User: The target is a DinB superfamily protein from Chitinophaga.

Target sequence: MRQALLQEVNATGDTLQQLLTSFSDEQLNTIPFEGSWTAAQVADHICKAGDCSLLYGPVQATEREPGEKVPAVKSLFLNFDIKMTSPEQIRPDEGYHPREAVLKNTTAIWHKLTNAAGTLDLTEECTSFEVPGFGPFTRFEWISFITIHTQRHIHQLQRIYDTVTTAKA

Starting minibinder: SNKFLEEFSKMSEKELEEVIEKLEKLIEENKMTKEDESKLVFLMVHLENNGKKKLLKKVTKLFAKFDKKKYLEFYYFWHYMFHDPDN

Folding the sequences together gives this model.
């Protein structure tokens, strides 16, 4: 259980790092089309969604299997036909995101996630927040959720990359 | 596995209306379970992504009647996490 999770977390982090590194500074901050976030804004969102503070907050024991909710999370987030738009009240930081900061912040968040996955009791439920529709998650499920959510946004980042690298400057 | 999205994908609009009526009765009778709440959330996801605007308005009112705070948590969380607009 722990080793398979660590492999997935590490593979996802490596893919994210490689993809973000492939953007130039200008490309990271280019709006690919009306209504879209820039690649830098998507990376900022990944960092905010990857915040590990919930993993170090209150927990409770559970009798259920630690990973039982992961398949439902995968079927939802990795179905790329399901799309929504963020409301105006919840927007990523506007303005310029320097490439160096984007790469540093994503590396830092992923190091924290990897450390949590390697050291914490993965079987305990986090009680401070529940994803609507899913109920409480174990630490295993939260780390899986962060990882799967990032995999969805890697797909988005690849589409942004294709758009901004084929667009005429 | 997300059994609700699979079920809803196979339903006619009339069958979806029957699901809504059943949920409305459970809310009125104060008999909503955690599983019913999950069904309500995934019904909202299904209706939005399939362009069912009239039914979505009905379920939005129903969800807000059931628990406005949970409706707002659902709306803002899911729309933020899934932000991936089409070109």

Reply: All structures and changes in binding discussed here are predictions, not measurements.

User: Compared with the starting design, does S1Q/H79M/P85A have improved binding?

Reply: No, predicted binding declines sharply. In the starting binder, His79 lies against target Met84 and Thr85 and shares a backbone hydrogen bond with Ser86, while Pro85 rests on target Phe33 and Ser36. Binder Ser1 only grazes the target. The candidate has no reliable modelled placement, so the damage cannot be traced to one substitution.

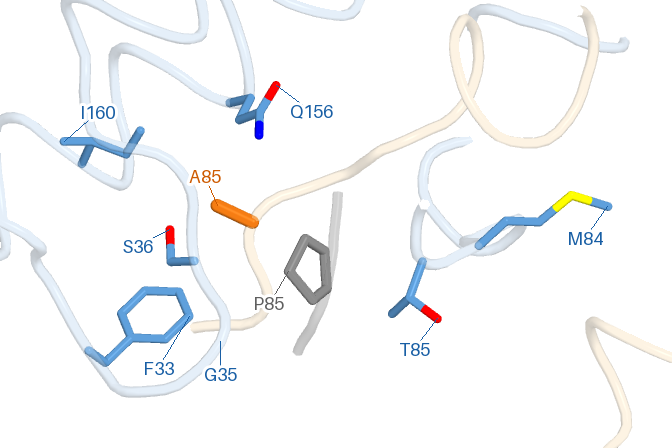
P85A is shown near target Phe33, Ser36 and Thr85, with the old side chain gray, the new one orange and target residues blue. Throughout, dashed lines are the polar contacts of just the one model drawn; the text follows the consensus of the predictions, so the two can differ.

User: Should I prioritize Y80F/M81R/H83Y when choosing which binders to make?

Reply: No, predicted binding falls steeply. Binder Tyr80 originally hydrogen-bonds to target His45, and binder His83 to target Ser86 and Gln156. Binder Met81 sits among target Ala49, Phe77, Phe145 and His149. Burying a charged arginine in that largely nonpolar pocket is plausibly costly, but no dependable structure emerges to confirm it.

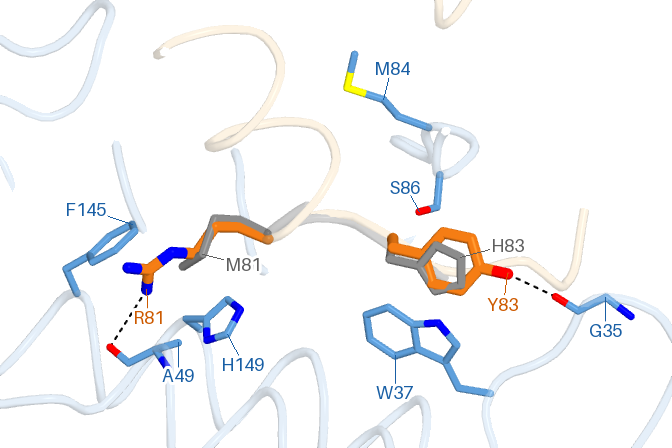
H83Y and M81R are shown with target Trp37, Ser86, Phe145 and His149.

User: Is V41L/Y76F/F82Y tolerated without loss of affinity?

Reply: No, much of the predicted affinity is lost. Binder Leu41 lacks valine's contact with target Pro132, while Phe76 still touches target Pro87 and Ile90. Binder Tyr82 keeps phenylalanine's neighbours and adds a hydrogen bond to the backbone of target Leu76. Its hydroxyl may be awkward in these greasy surroundings, though the contacts hardly explain so large a loss.

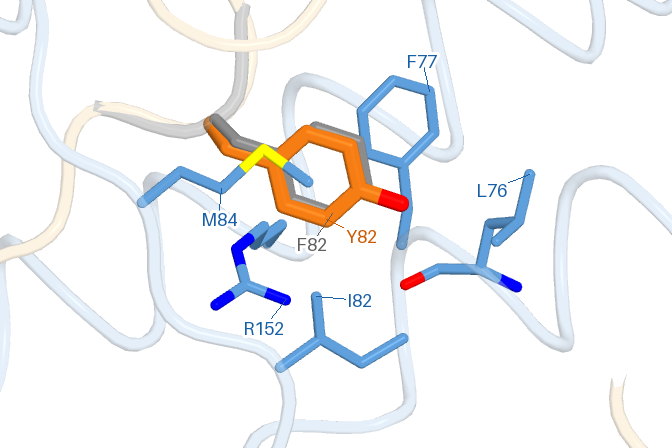
F82Y is shown among target Leu76, Phe77, Ile82, Met84 and Arg152.

User: Is complex formation favoured or disfavoured by K53N?

Reply: Neither; predicted formation is essentially unaffected. Binder position 53, in helix 4, makes no lasting target contact as lysine or asparagine, which fits a neutral result. The starting design remains the parent sequence.

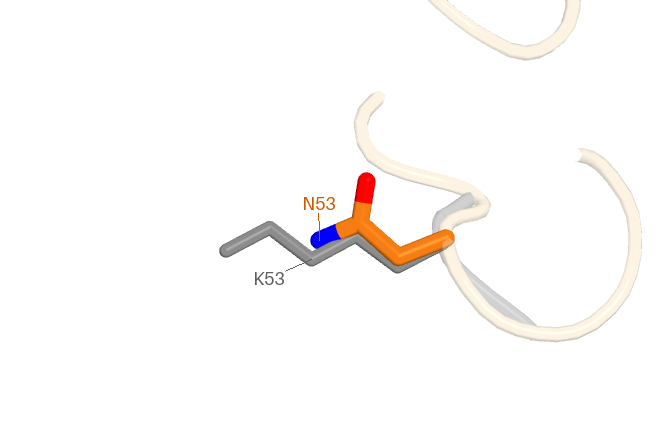
K53N is shown with no target residue close enough to draw.

User: Is binding diminished in the W78L variant?

Reply: Yes, predicted binding is greatly diminished. Trp78, in binder helix 5, nestles against target Leu76, Phe77 and Phe134 and hydrogen-bonds to the Pro132 backbone. Leucine reaches only target Met84, and binder His79 loses its backbone pairing with target Ser86. Leucine is probably too small or poorly shaped for this hydrophobic patch.

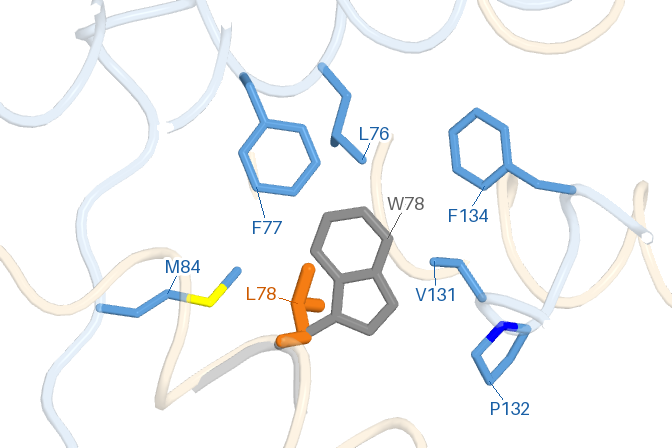
W78L is shown with target Leu76, Phe77, Met84, Pro132 and Phe134.

User: What's the binding outcome of F42Y/N49R/W78F?

Reply: A large predicted reduction. In the parent sequence's helix 3, Phe42 touches target Leu76, Gly133 and Phe134, and Asn49 hydrogen-bonds to the backbone of target Lys83. The candidate adds a hydroxyl and a charge to that helix while shrinking binder Trp78. It cannot be placed with confidence, so the cause stays open.

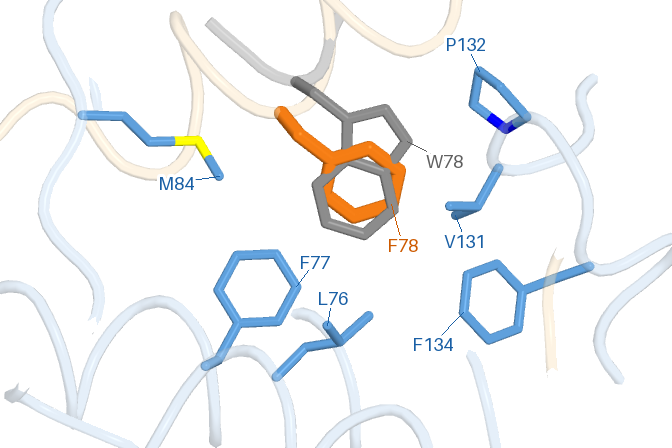
W78F is shown near target Leu76, Phe77, Pro132 and Phe134.

User: Does N49Q/K53N/W78F improve on the parent sequence?

Reply: Yes, predicted binding improves, and this becomes the parent sequence. Binder Gln49 preserves asparagine's contacts with target Ile82 and Lys83, and Asn53 still has no stable partner. Binder Phe78 gives up tryptophan's hydrogen bond and settles against target Leu76, Met84 and Pro132, while binder Phe82 gains a backbone hydrogen bond with target Met84. No substitution can be credited alone, but phenylalanine is evidently acceptable at 78 in this combination.

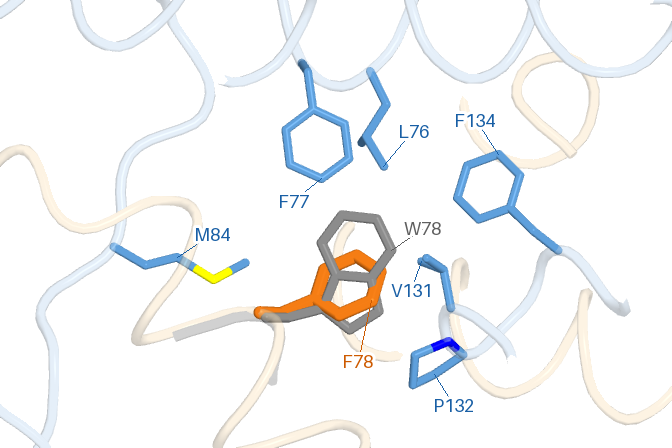
W78F is shown beside target Leu76, Met84 and Pro132.

User: Should I prioritize V41N/Y76F/N87D?

Reply: No, computed binding falls a long way. Binder Asn41 keeps valine's contact with target Gly133 but loses Pro132. Binder Phe76 still meets target Pro87 and Ile90, and binder Asp87 still meets target Phe33. A polar amide may suit the proline surface less well than valine does, although the other substitutions could contribute.

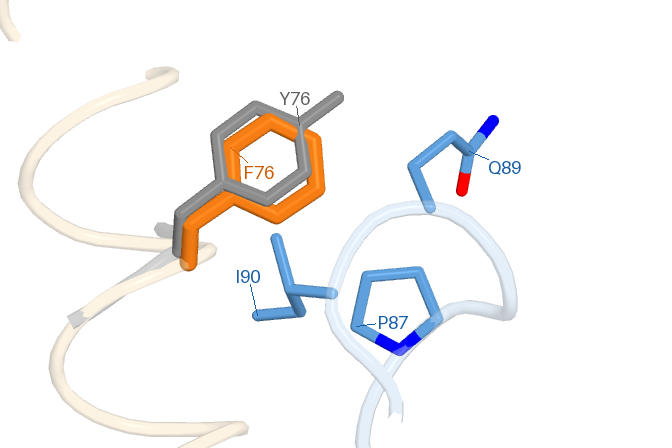
Y76F is shown with target Pro87, Gln89 and Ile90.

User: Is Y76K/H79I/Y80M tolerated?

Reply: No, predicted affinity drops heavily. Binder Lys76 merely brushes target Ile90, where tyrosine covers both Pro87 and Ile90. Binder Ile79 reaches those residues but lacks the backbone bond to target Ser86. Binder Met80 retains tyrosine's neighbours, while Met81 loses its backbone bond to target His149. Together these suggest a less well seated helix 5.

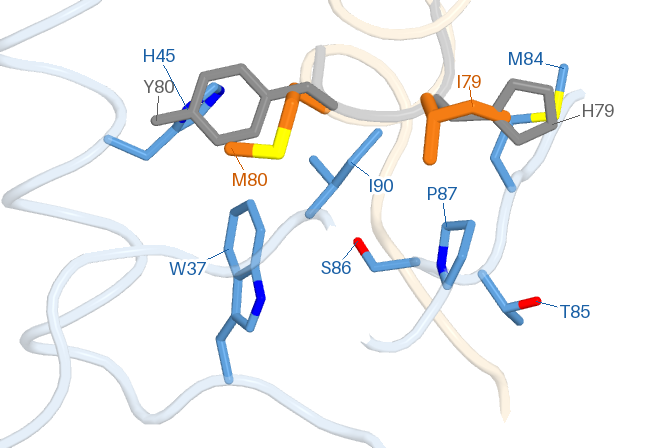
Y80M and H79I are shown with target Trp37, His45, Met84, Ser86 and Ile90.

User: Does F42P/M81L/F82L favour or disfavour complex formation?

Reply: Formation is predicted to be strongly disfavoured. In the parent sequence, Phe42 touches target Gly133 and Phe134, Met81 reaches target Phe145, and Phe82 fits among target Leu76, Phe77 and Met84. Proline could disrupt helix 3, and branched leucines may fill those pockets poorly, but there is no trustworthy bound model to check against.

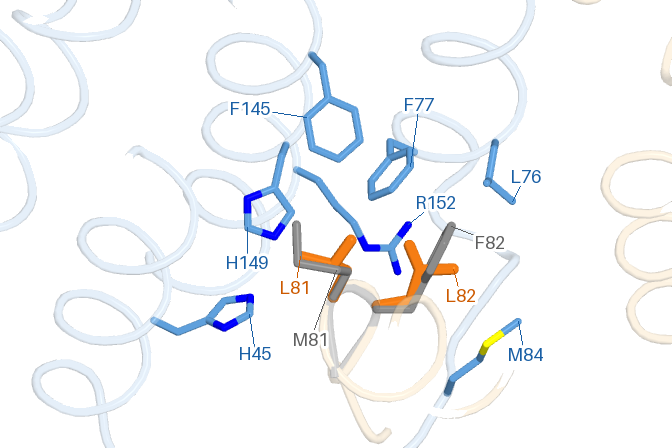
M81L and F82L are shown with target Leu76, Phe77, Met84, Phe145 and His149.

User: Is binding diminished by V41A?

Reply: Yes, modelled binding is much weaker. Binder Val41 leans on target Pro132 and Gly133, whereas alanine holds no persistent contact. Binder Phe78 also loses target Met84. Since this substitution stands alone, it suggests that valine's branched nonpolar bulk helps seat helix 3 against the target loop.

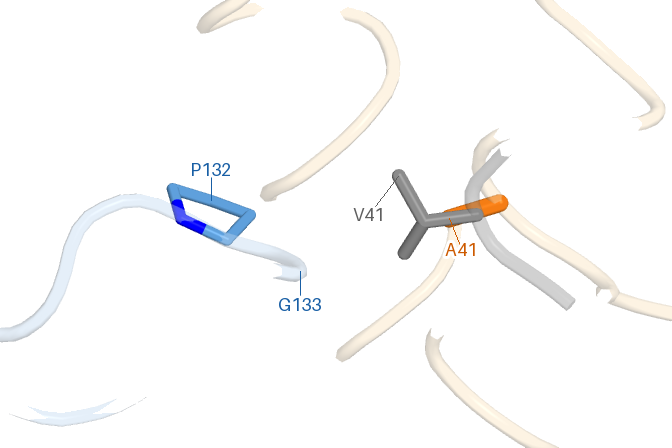
V41A is shown next to target Pro132 and Gly133.

User: What's the outcome of F42W/Y76K/H83Y?

Reply: A large reduction in predicted binding. Binder His83 hydrogen-bonds with target Trp37, Ser86 and Gln156, but tyrosine sustains no contact there. Binder Lys76 only skims target Pro87, and the bulkier Trp42 reaches target Lys69 and Ala72 as the binder shifts. Losing the histidine network is a plausible cause, though it is not isolated.

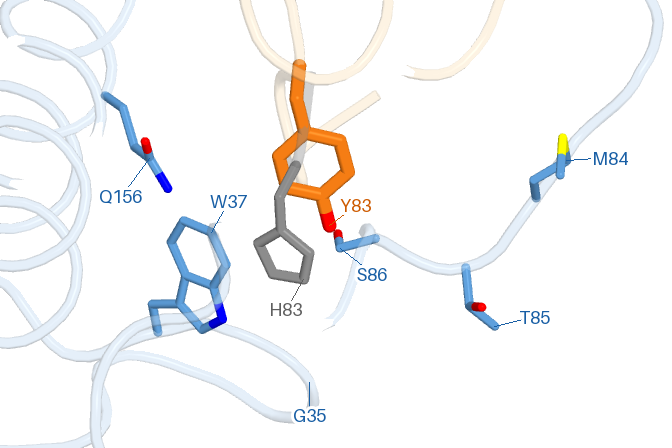
H83Y is shown with target Trp37, Thr85, Ser86 and Gln156.

User: Compared with the parent sequence, does F42Y/F82L/P85A bind better?

Reply: No, predicted binding declines. Binder Leu82 keeps target Phe77, Met84 and Arg152 but, unlike phenylalanine, misses Leu76 and Ile82. Binder Tyr42 loses target Gly133, and Ala85 trades target Phe33 and Ser36 for Gly35. New hydrogen bonds to target Ser86, Gln156 and Arg159 apparently do not repay the lost packing.

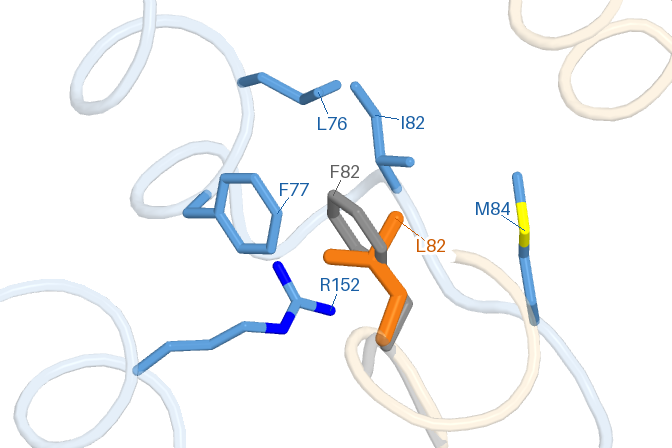
F82L is shown among target Leu76, Phe77, Ile82, Met84 and Arg152.

User: Is Y80M worth prioritizing?

Reply: Yes, predicted binding rises, and Y80M joins the parent sequence. Binder Met80 touches target Trp37, His45 and Ile90 as tyrosine does, without the hydrogen bond to His45. Target Ser86 gains a hydrogen bond from binder His83 and loses its backbone pairing with binder His79. The flexible methionine may fit more comfortably than a rigid ring. This also suggests that the loss with Y76K/H79I/Y80M involves the other substitutions.

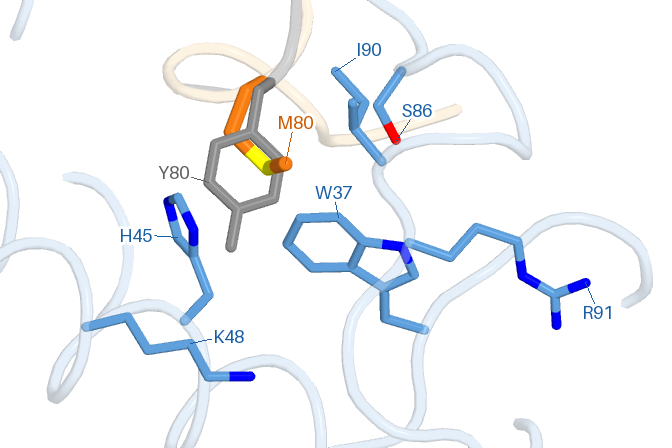
Y80M is shown with target Trp37, His45, Ile90 and Arg91.

User: Is E48K/F74M/F77L tolerated without loss of affinity?

Reply: No, the expected loss is large. Binder Phe77 spans target Phe129, Val131, Pro132 and Phe145, while leucine no longer reaches Pro132 or Phe145. Binder Met74 keeps phenylalanine's contact with target Pro132, and position 48 remains marginal despite its reversed charge. Binder Gln49 also loses its bond to target Lys83. Reduced aromatic coverage is a likely contributor.

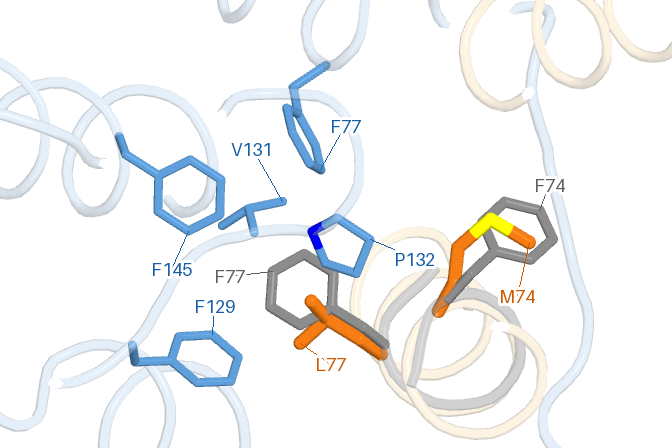
F77L and F74M are shown with target Phe129, Val131, Pro132 and Phe145.

User: Is complex formation favoured or disfavoured by T60F/D67L/Y76E?

Reply: Favoured, according to the prediction, and the candidate becomes the parent sequence. In binder helix 4, Thr60 and Asp67 make no regular target contact, whereas Phe60 meets target Ile82 and Met84, and Leu67 meets target Pro132. Binder Glu76 keeps target Ile90 but loses Pro87.

The binder also shifts: its Ser38 leaves target Gly133, its Val41 exchanges target Pro132 for Phe134, and its Met44 reaches target Leu76. Recruiting helix 4 as a hydrophobic surface may explain the gain, but the substitutions are not tested separately.

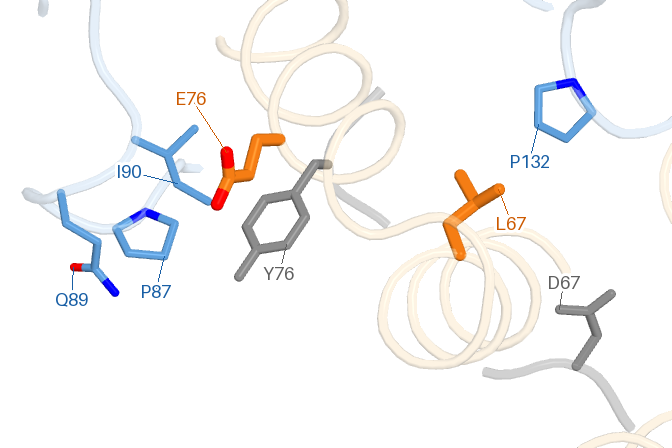
Y76E and D67L are shown with target Pro87, Ile90 and Pro132.

User: Is binding diminished in the E48K/N53R/K57G variant?

Reply: Yes, predicted binding is severely diminished. In the shifted arrangement, binder Glu48 hydrogen-bonds to target Ser75 and Asn79; lysine touches both without those bonds. Binder Gly57 loses lysine's contact with target Ile82, and Arg53, like asparagine, hardly reaches the target. Lost polar bonds, lost packing and glycine's tendency to loosen helices could all contribute.

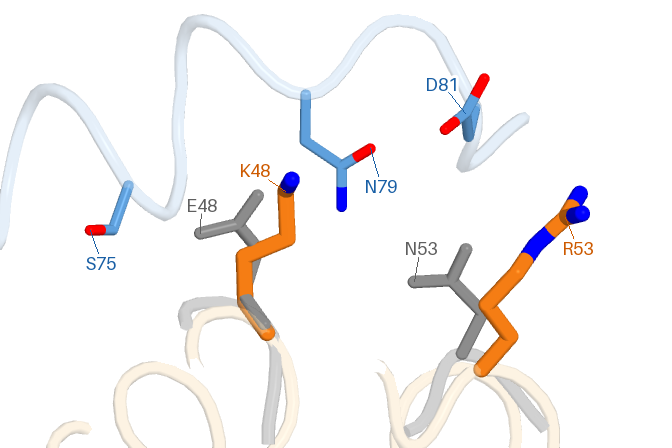
E48K and N53R are shown with target Ser75, Asn79 and Asp81.

User: Which design is best overall, and what does this target want from a binder?

Reply: The best carries N49Q/K53N/T60F/D67L/Y76E/W78F/Y80M. Its predicted binding is far better than the starting design's, and its interface is modelled with confidence.

Final sequence: SNKFLEEFSKMSEKELEEVIEKLEKLIEENKMTKEDESKLVFLMVHLEQNGKNKLLKKVFKLFAKFLKKKYLEFYEFFHMMFHDPDN

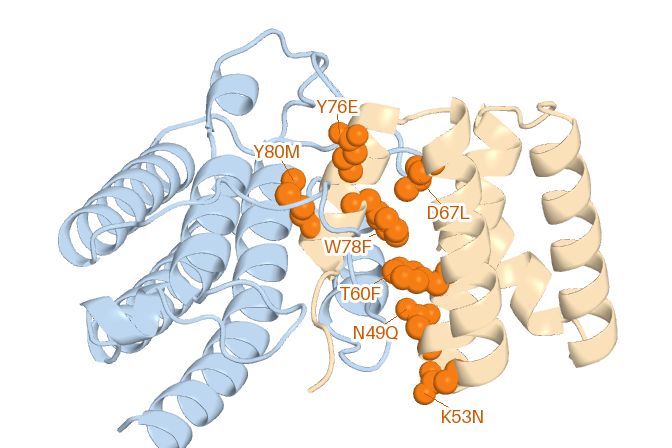
The whole final complex is shown with the target pale blue, the binder pale orange and the side chains that differ from the start as orange spheres.

The predictions favour a hydrophobic core centred on binder helix 5. Its Met80 lies against target Trp37 and Arg91, its Met81 among target Phe77, Phe145 and His149, and its Phe82 against target Leu76, Phe77 and Met84. Single substitutions support methionine over tyrosine at 80 and tryptophan over leucine at 78, where the best design retains a ring as phenylalanine. The case for keeping binder Phe77, Met81 and Phe82 rests on combined substitutions and is less certain.

Around that core, the models favour nonpolar side chains on the neighbouring helices: binder Val41 and Leu67 along the target loop from Pro132 to Phe134, and binder Phe60 against target Ile82 and Met84. Polar contacts complete the interface. Binder Glu48 hydrogen-bonds to target Ser75 and Asn79, binder His79 and His83 engage target Ser86, and binder Asp84 and Asp86 form salt bridges with target Arg159.

The predictions argue most directly against alanine at binder position 41 and leucine at 78. More tentatively, they disfavour leucine at 77 or 82, tyrosine at 83, and positive charge at 48, 76 or 81. Across these candidates, a well-fitting side chain appears to matter more than an added hydrogen bond.